A nanobody against the helical face of CPR_2251

The surface this nanobody covered on its target, the UPF0178 protein CPR_2251 of Clostridium perfringens, was helical and largely acidic, with a pair of neighbouring tyrosines set among the charges.

Target sequence: MKIIIDGDGCAGRDIIEKVGKKHSVKILIYCTINHMINSDYSEVRMVDDGFQSVDMYVANNTYENDIVITQDYGVAAMALGKGALAISPRGYIYDNDNIDRLLFERHLSQKNRRAGGKSKGNHKRNKEDDDRLYYNLEVLIEKVKAISN

Starting nanobody sequence: EVQLVESGGGLVQPGGSLRLSCAASGRPISRYRMAWYRQAPGKGRELVAGIYVTGDLKYADSVKGRFTISRDNAKNTLYLQMNSLRPEDTAVYYCAAIVPEYGYNIMDDPDSYKYWGQGTLVTVSS

Here is the predicted structure of the unmutated complex.
């Protein structure tokens, strides 16, 4: 079991690494070569997205019972389809019951922005987001460890 | 399910100090967002101080610099150290807890909290 961060623009990395260290869980970060990420704990894998998308690198390295951190609902859906777990950088757990609704809501939000409407997608990250990510990531790790013994 | 029991309330003179304790049982408090709330006569419950699961702290403006929230995970106890007490601090003080699972779980909204103690009375009077 490992944590995979869909790396470009992932807020909350400090929280994810703190939880990963606490539970001795390996962390992989996939990011483009245009985004410098350094970590003492996580393995950073820089990819050239001119040949293959970051999503494809994440997909090819996601296995059953891995935990994928992403704000991309398509990446989350792929992870769930492989028997992995998925959670957003703001700590919302993705599941098979909510993923189709979230994809539909994203579609509506994109149409609303083009029509000049207000979008909820850019609210400033707060301490409640950090708190939720910390708690829910621990819940997911504990679920996987309970299965694996 | 966590059960919360407050203690340490009492009568104190203005300028004095008091330490409240919230003893928890059933579950480890380290997994909870926890807060102290207070309710003065005829008023609603208001946040005094909170501690996030991450360890970050939040204080009401009216108590900043005078009150300190802390927790002791080994004793499963939340504390509120109250210094430089004023008559307007007179209230029933409540310990509250919630797991921060959902987006509507907000530190300073009392409707966010599922678990509450019975309260301990603090009276600040000459």
């Amino acid at each position: 079991m490992k944590i995979i961060i869909d790396g470009d623009g992932c807020a909350g990395r400090d929280i994810i690494e703190k939880v990963g260290k606490k539970h001795s869980v390996k962390i992989l970060i996939y990011c483009t070569i245009n985004h410098m990420i350094n970590s003492d704990y996580s393995e950073v894998r820089m990819v050239d997205d001119g040949f293959q998308s970051v999503d494809m690198y994440v997909a090819n390295n996601t296995y059953e019972n891995d935990i994928v951190i992403t704000q991309d609902y398509g990446v989350a859906a792929m992870a769930l389809g492989k028997g992995a777990l998925a959670i957003s950088p703001r700590g919302y757990i993705y599941d098979n019951d909510n993923i189709d609704r979230l994809l539909f809501e994203r579609h509506l939000s994109q149409k609303n922005r083009r029509a000049g409407g207000k979008s909820k997608g850019n609210h400033k990250r707060n301490k409640e987001d950090d708190d939720r990510l910390y708690y829910n990531l621990e819940v997911l790790i504990e679920k996987v460890k309970a299965i694996s013994n | 399910e966590v059960q919360l029991v407050e203690s340490g309330g009492g009568l104190v003179q203005p300028g004095g100090s008091l330490r409240l304790s919230c003893a928890a049982s059933g579950r480890p408090i380290s997994r909870y967002r926890m807060a102290w709330y207070r309710q003065a006569p005829g008023k609603g419950r208001e946040l005094v101080a909170g501690i996030y699961v991450t360890g970050d702290l939040k204080y009401a403006d009216s108590v900043k610099g005078r009150f300190t929230i802390s927790r002791d995970n080994a004793k499963n106890t939340l504390y509120l150290q109250m210094n430089s007490l004023r008559p307007e601090d007179t209230a029933v003080y409540y310990c509250a807890a919630i797991v921060p699972e959902y987006g509507y779980n907000i530190m300073d909204d009392p409707d966010s909290y599922k678990y509450w103690g019975q309260g301990t009375l603090v009276t600040v009077s000459s």

Residues are numbered sequentially along each chain, not by an antibody scheme. All structures and outcomes were computed rather than measured, and each shift in binding reflects how a predictive model rated that variant's interface.

At the start, the binder's first recognition loop, CDR1, formed salt bridges from Arg31 to target Glu138 and Glu142, and from Arg33 to target Asp131. In CDR2, Tyr52, Val53 and Thr54 covered the target from Lys127 to Tyr134. In CDR3, Val99 and Pro100 rested against target Tyr135.

1. With tryptophan in place of Arg31 and asparagine in place of Asp109, the predicted binding outcome against the starting design was a loss. Trp31 lay across target Tyr135, Glu138, Val139 and Glu142 but gave up the arginine's salt bridges, while position 109 made no steady contact. Binder Arg33 and Tyr52 also lost their hold on target Asp131 and Glu128, respectively. The new packing may not have repaid these polar losses, and neither change was kept.

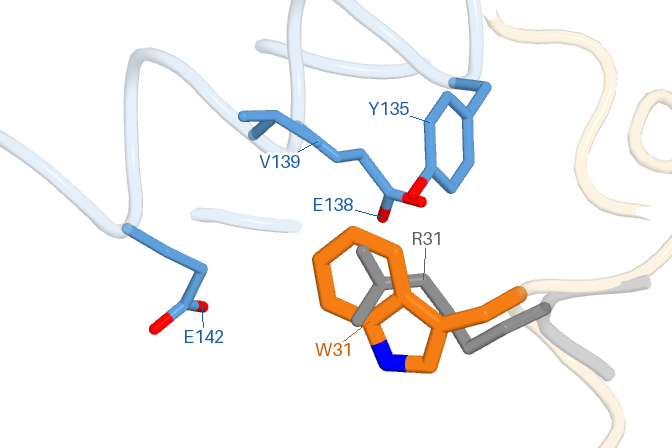
Tryptophan (new, orange) in place of Arg31 (old, gray), with target Tyr135, Glu138, Val139 and Glu142 in blue. Dashes in these pictures mark polar contacts in a single prediction; only those that persist from model to model count as bonds in the text.

2. Phenylalanine in place of Arg31, glycine in place of Tyr52, histidine in place of Val53 and asparagine in place of Met107 pushed predicted binding sharply downward. No reliable pose emerged. Glycine removed the ring that had covered target Lys127, Glu128 and Asp131, a plausible cost, but all the replaced residues had touched the target and none could be blamed alone.

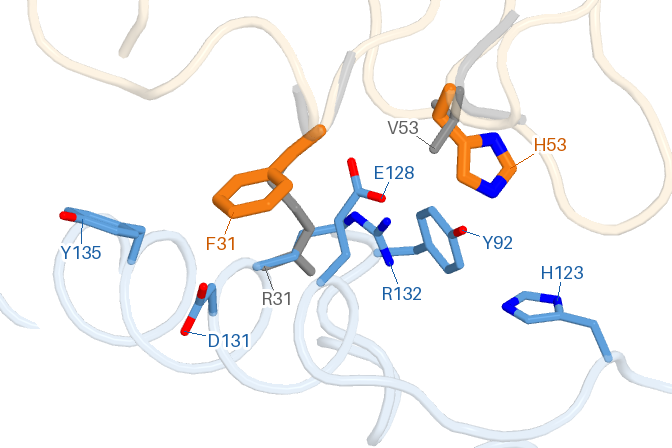
Phenylalanine in place of Arg31 and histidine in place of Val53, with target Glu128, Asp131, Arg132 and Tyr135, the old binder overlaid on the new pose.

3. The variant with isoleucine in place of Val53 and glutamate in place of Asp111 was predicted to bind better. Ile53 kept the valine's backbone hydrogen bond to target Asp131 and its packing against Asp131 and Tyr134, and, being one carbon larger, also reached Tyr135. That nonpolar contact seemed the likelier cause, since position 111 had no steady partner, though the changes were not separated. Both were carried forward.

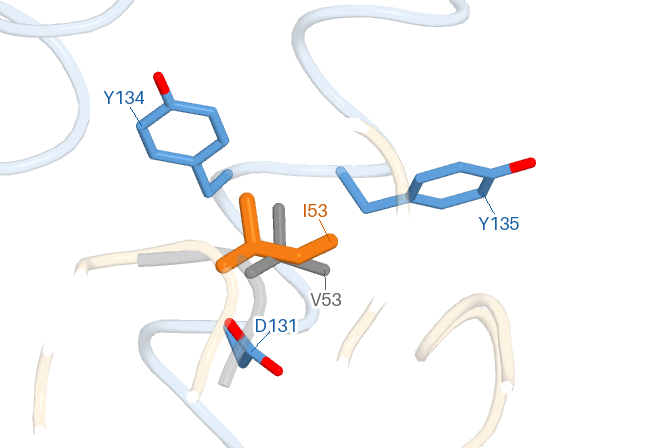
Isoleucine in place of Val53, with target Asp131, Tyr134 and Tyr135.

4. Tryptophan in place of Arg31, glutamate in place of Lys58, threonine in place of Val99 and aspartate in place of Tyr102 were, as modelled, strongly affinity-reducing. Arg31 had paired with target Glu142 and Val99 had leaned on Tyr135, but the new complex was too uncertain to explain the loss. The round 3 design remained the best so far.

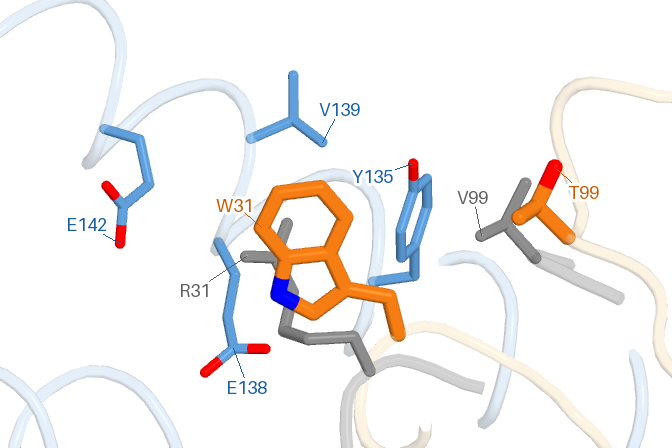
Tryptophan in place of Arg31 and threonine in place of Val99, with target Tyr135, Glu138, Val139 and Glu142.

5. For tyrosine in place of Pro100 and phenylalanine in place of Glu101, the computed outcome was a large loss. Pro100 had fitted against target Asp131 and Tyr135, while Glu101 had touched Tyr135 and made a backbone hydrogen bond to Asn136. Two aromatic rings may have crowded this close approach, although no dependable pose was available to show it.

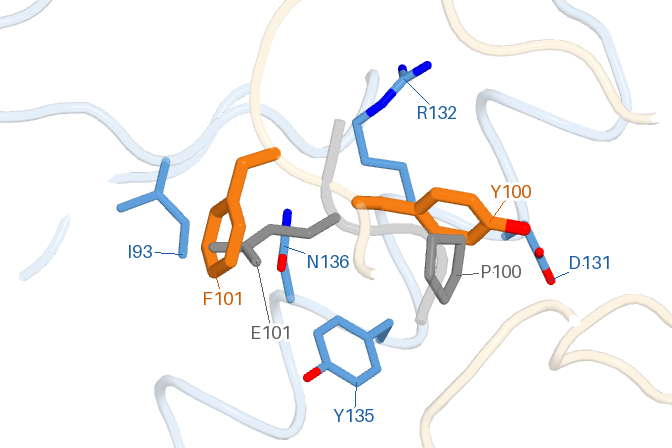
Tyrosine in place of Pro100 and phenylalanine in place of Glu101, with target Asp131, Arg132, Tyr135 and Asn136.

6. Glutamate in place of Asp56, with tyrosine in place of Pro100, drove predicted binding far downward. Asp56 had lain against target Lys127 and near the like charge of Asp130, and glutamate retained that charge. The binder's placement became uncertain, and suspicion fell on the change shared with the previous round.

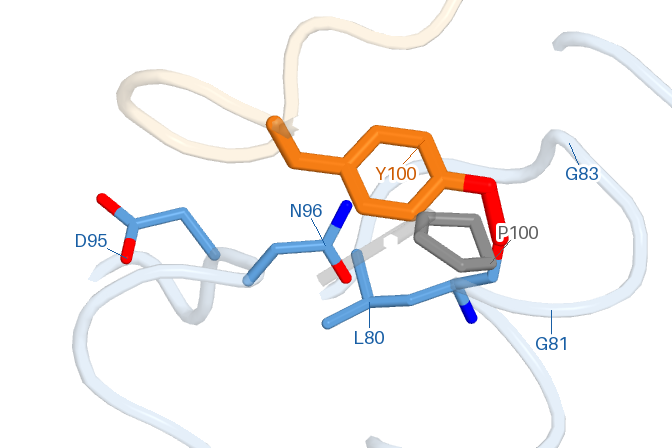
Tyrosine in place of Pro100, with target Leu80, Gly81, Gly83, Asp95 and Asn96, the old binder overlaid on the new pose.

7. The variant with threonine in place of Leu57 and tyrosine in place of Pro100 was expected to bind far worse. It too had no settled pose. Leu57 had only grazed target Lys127, so the proline again seemed the greater sacrifice. Its ring restricts the backbone and may have shaped CDR3 to fit the helix.

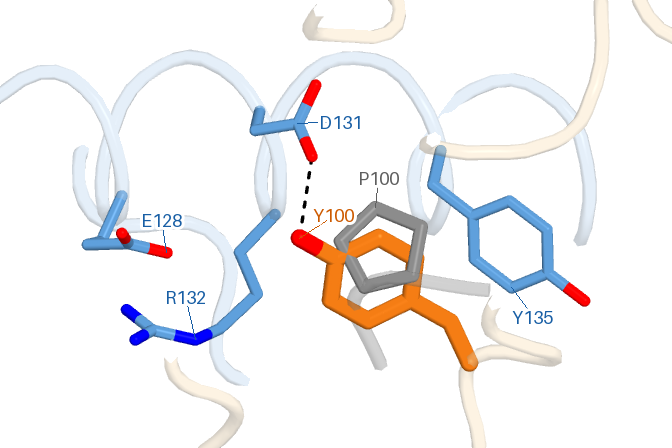
Tyrosine in place of Pro100, with target Glu128, Asp131, Arg132 and Tyr135.

8. Tryptophan in place of Arg31, threonine in place of Val99, arginine in place of Ile106 and asparagine in place of Asp109 were together predicted to be affinity-enhancing. Trp31 exchanged a salt bridge to target Glu142 for packing against Tyr135 and Glu138, and Thr99 preserved the valine's contact with Tyr135. Arg106 only brushed target Asn126 and Glu128, and Asn109 had no steady partner, though both made CDR3 less negative, which might suit an acidic surface. Given rounds 1 and 4, any benefit from tryptophan apparently depended on the surrounding sequence. All four changes were kept.

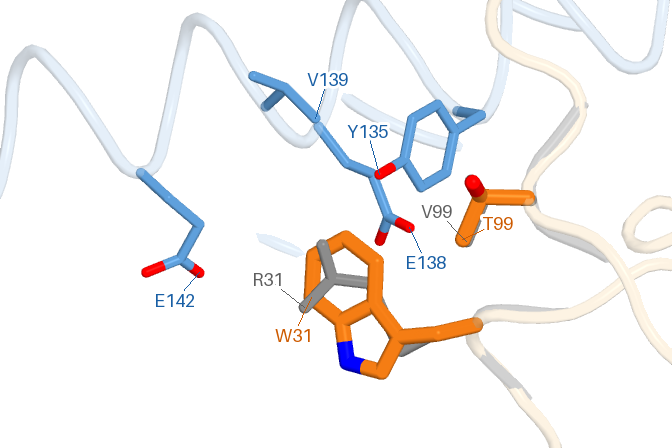
Tryptophan in place of Arg31 and threonine in place of Val99, beside target Tyr135, Glu138, Val139 and Glu142.

9. For aspartate in place of Tyr102 and serine in place of Asp108, the predicted outcome against the best design so far was a wash. Tyr102 had merely skimmed target Arg132, and neither new residue made a lasting contact. Elsewhere, binder Arg27 and Trp31 gained contacts, Arg33 switched from target Asp131 to Glu128, and Tyr52 let go of Glu128. These shifts may have cancelled, and the changes were not kept.

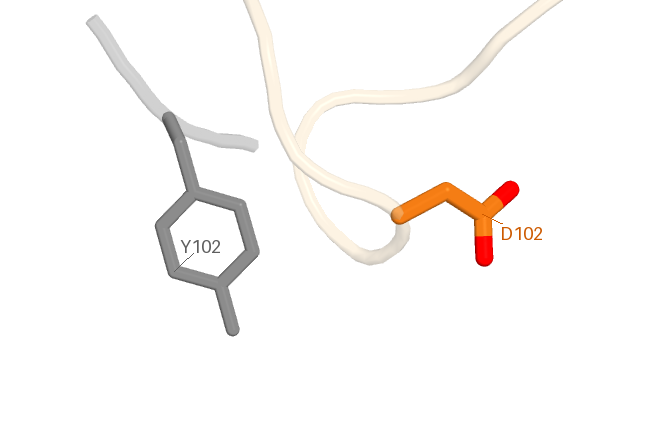
Aspartate in place of Tyr102, the old binder overlaid on the new pose, with no target residue near enough to draw.

10. Arginine in place of Trp31 and valine in place of Thr99 moved computed binding downward. Arg31 recovered its salt bridges to target Glu138 and Glu142, and Val99 still touched Tyr135, but that tyrosine lost its packing with binder positions 31 and 101. In this setting, covering the ring appeared to be worth more than exposed charge pairs, for which water competes. Trp31 and Thr99 stayed, supported as a pair.

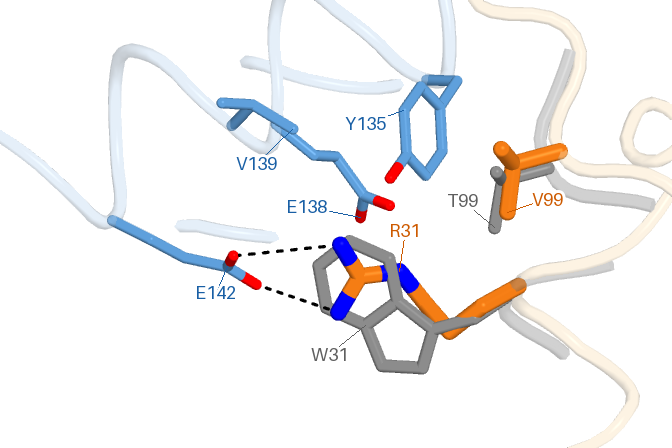
Arginine in place of Trp31 and valine in place of Thr99, with target Tyr135, Glu138, Val139 and Glu142.

11. The variant with histidine in place of Tyr52 and threonine in place of Glu101 was modelled as binding far worse. Tyr52 had spanned target Lys127, Glu128 and Asp131, with a hydrogen bond to Glu128, and Glu101 had lain along Tyr135. The shorter replacements may have fallen short of these partners, but their placement could not be trusted.

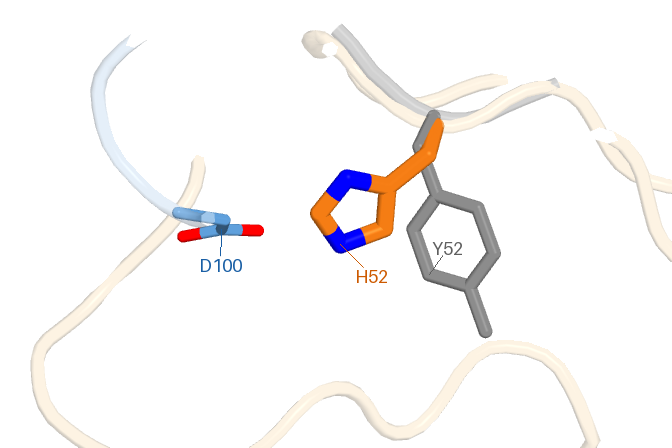
Histidine in place of Tyr52, with target Asp100, the old binder overlaid on the new pose.

12. Aspartate in place of Thr99, tyrosine in place of Pro100, arginine in place of Glu101 and valine in place of Gly103 were severely affinity-reducing in the prediction. They rewrote the segment that had cradled target Tyr135, altering charge, bulk and backbone freedom at once. No credible pose resulted, as in every earlier round with tyrosine at position 100.

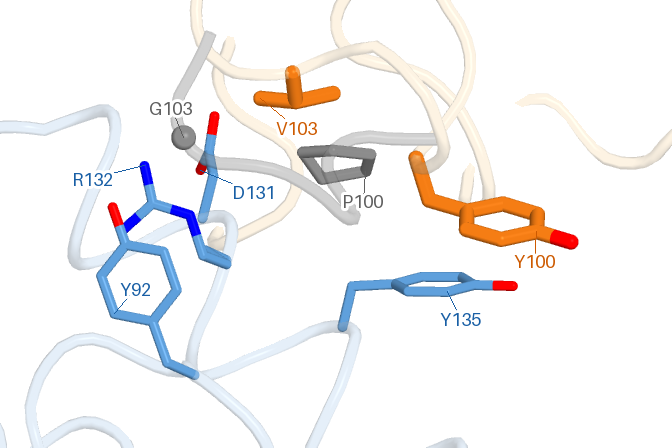
Tyrosine in place of Pro100 and valine in place of Gly103, with target Tyr92, Asp131, Arg132 and Tyr135.

13. With histidine in place of Tyr52, valine in place of Ile53, threonine in place of Glu101 and aspartate in place of Tyr102, the computed outcome was a heavy loss. The pose was again unresolved. The changes shared with round 11 could have sufficed, and shortening Ile53 may also have cost its reach to target Tyr135. The round 8 design stood.

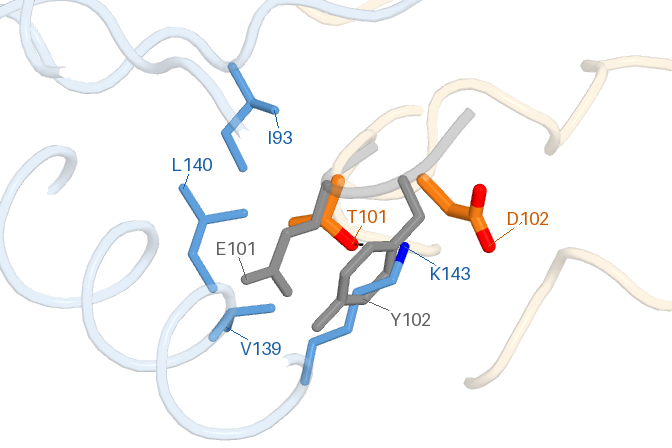
Threonine in place of Glu101 and aspartate in place of Tyr102, with target Ile93, Val139, Leu140 and Lys143, the old binder overlaid on the new pose.

14. Glutamate in place of Lys58 and valine in place of Ile98 pushed predicted binding upward. Neither position touched the target steadily before or after, so direct contacts did not explain the gain. Elsewhere, binder Arg33 moved its salt bridge from target Asp131 to Glu128, Thr54 settled against Asp131, and Tyr104 against Glu128. Binder Tyr52 and Asp56 lost their packing with target Glu128 and Lys127, respectively. The loops may have been reseated indirectly, and both changes were carried forward.

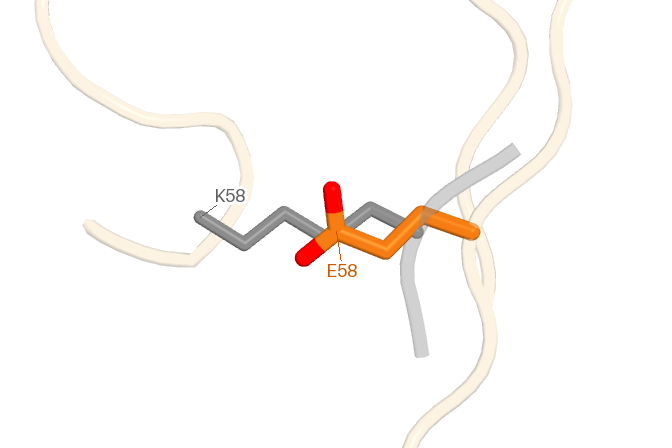
Glutamate in place of Lys58, with no target residue near enough to draw.

15. The variant with arginine in place of Thr54 and histidine in place of Met107 was predicted to bind far worse. Yet Arg54 kept the threonine's contacts, reached target Ile15 and formed a salt bridge with Asp130. His107 packed against target Glu128 and hydrogen-bonded to it, where methionine had made a backbone hydrogen bond. Farther away, binder Trp31 lost target Glu138, and Glu101 its hydrogen bond to Tyr135. The local gains may have disturbed the wider fit, though the contacts hardly explained so large a fall.

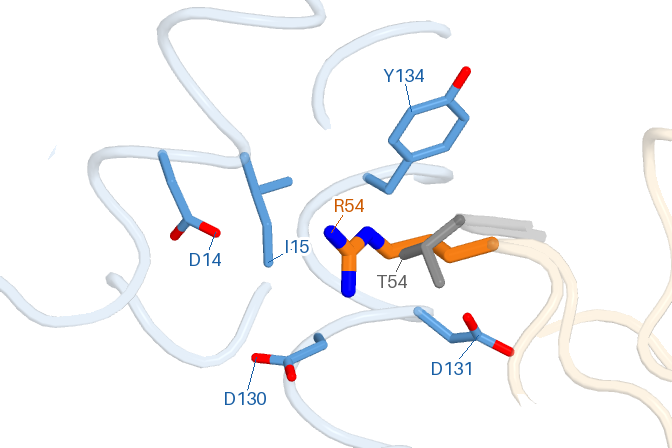
Arginine in place of Thr54, with target Asp14, Ile15, Asp130, Asp131 and Tyr134.

16. Lysine in place of Ile53, with histidine in place of Met107, was computed to be strongly affinity-reducing. No firm pose remained. A charged lysine might sit poorly where isoleucine had met target Tyr134 and Tyr135, but His107 had also figured in the preceding loss, so the cause stayed open.

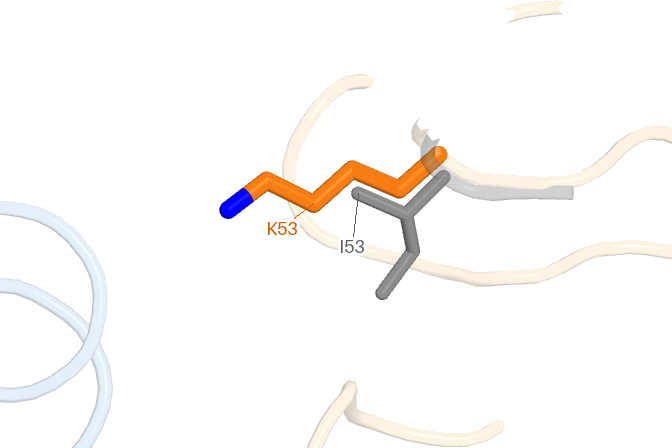
Lysine in place of Ile53, the old binder overlaid on the new pose, with no target residue near enough to draw.

The best design overall came from round 14. It carried Trp31, Ile53, Glu58, Val98, Thr99, Arg106, Asn109 and Glu111, and was predicted to bind far better than the start, through a confidently modelled interface.

Final nanobody sequence: EVQLVESGGGLVQPGGSLRLSCAASGRPISWYRMAWYRQAPGKGRELVAGIYITGDLEYADSVKGRFTISRDNAKNTLYLQMNSLRPEDTAVYYCAAVTPEYGYNRMDNPESYKYWGQGTLVTVSS

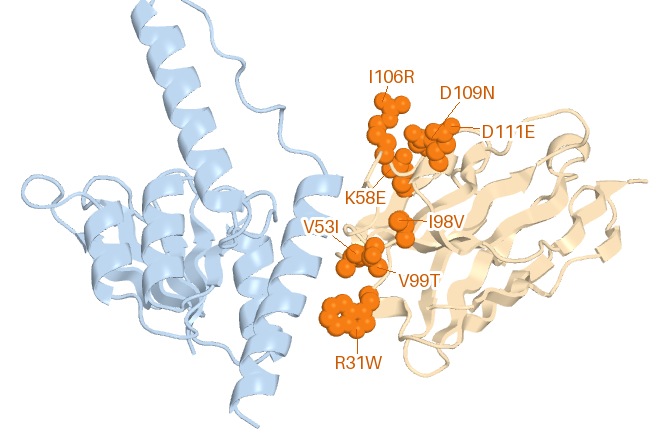
The final complex, with the target pale blue, the binder pale orange and the side chains that differ from the start as orange spheres.

The predictions favored a binder that surrounded target Tyr135: a broad aromatic ring at position 31 together with a small threonine at 99, a branched nonpolar isoleucine at 53, proline at 100 and a hydrogen-bonding glutamate at 101. Polar anchors held the acidic stretch beside it. Binder Ile53 and Thr54 made backbone hydrogen bonds to target Asp131, which the rings of Tyr52 and Tyr104 also covered, while target Glu128 received a salt bridge from Arg33 and a backbone hydrogen bond from Met107.

The predictions most consistently disfavored designs with tyrosine in place of Pro100. They also went against smaller residues at binder position 52, histidine or lysine at 53, arginine at 54, and replacements of Glu101 or Met107, although each was tried only alongside other changes. Despite the target's acidity, added salt bridges did not ensure better predicted binding, and the favored designs were those that kept a close fit around its Asp131 and Tyr135.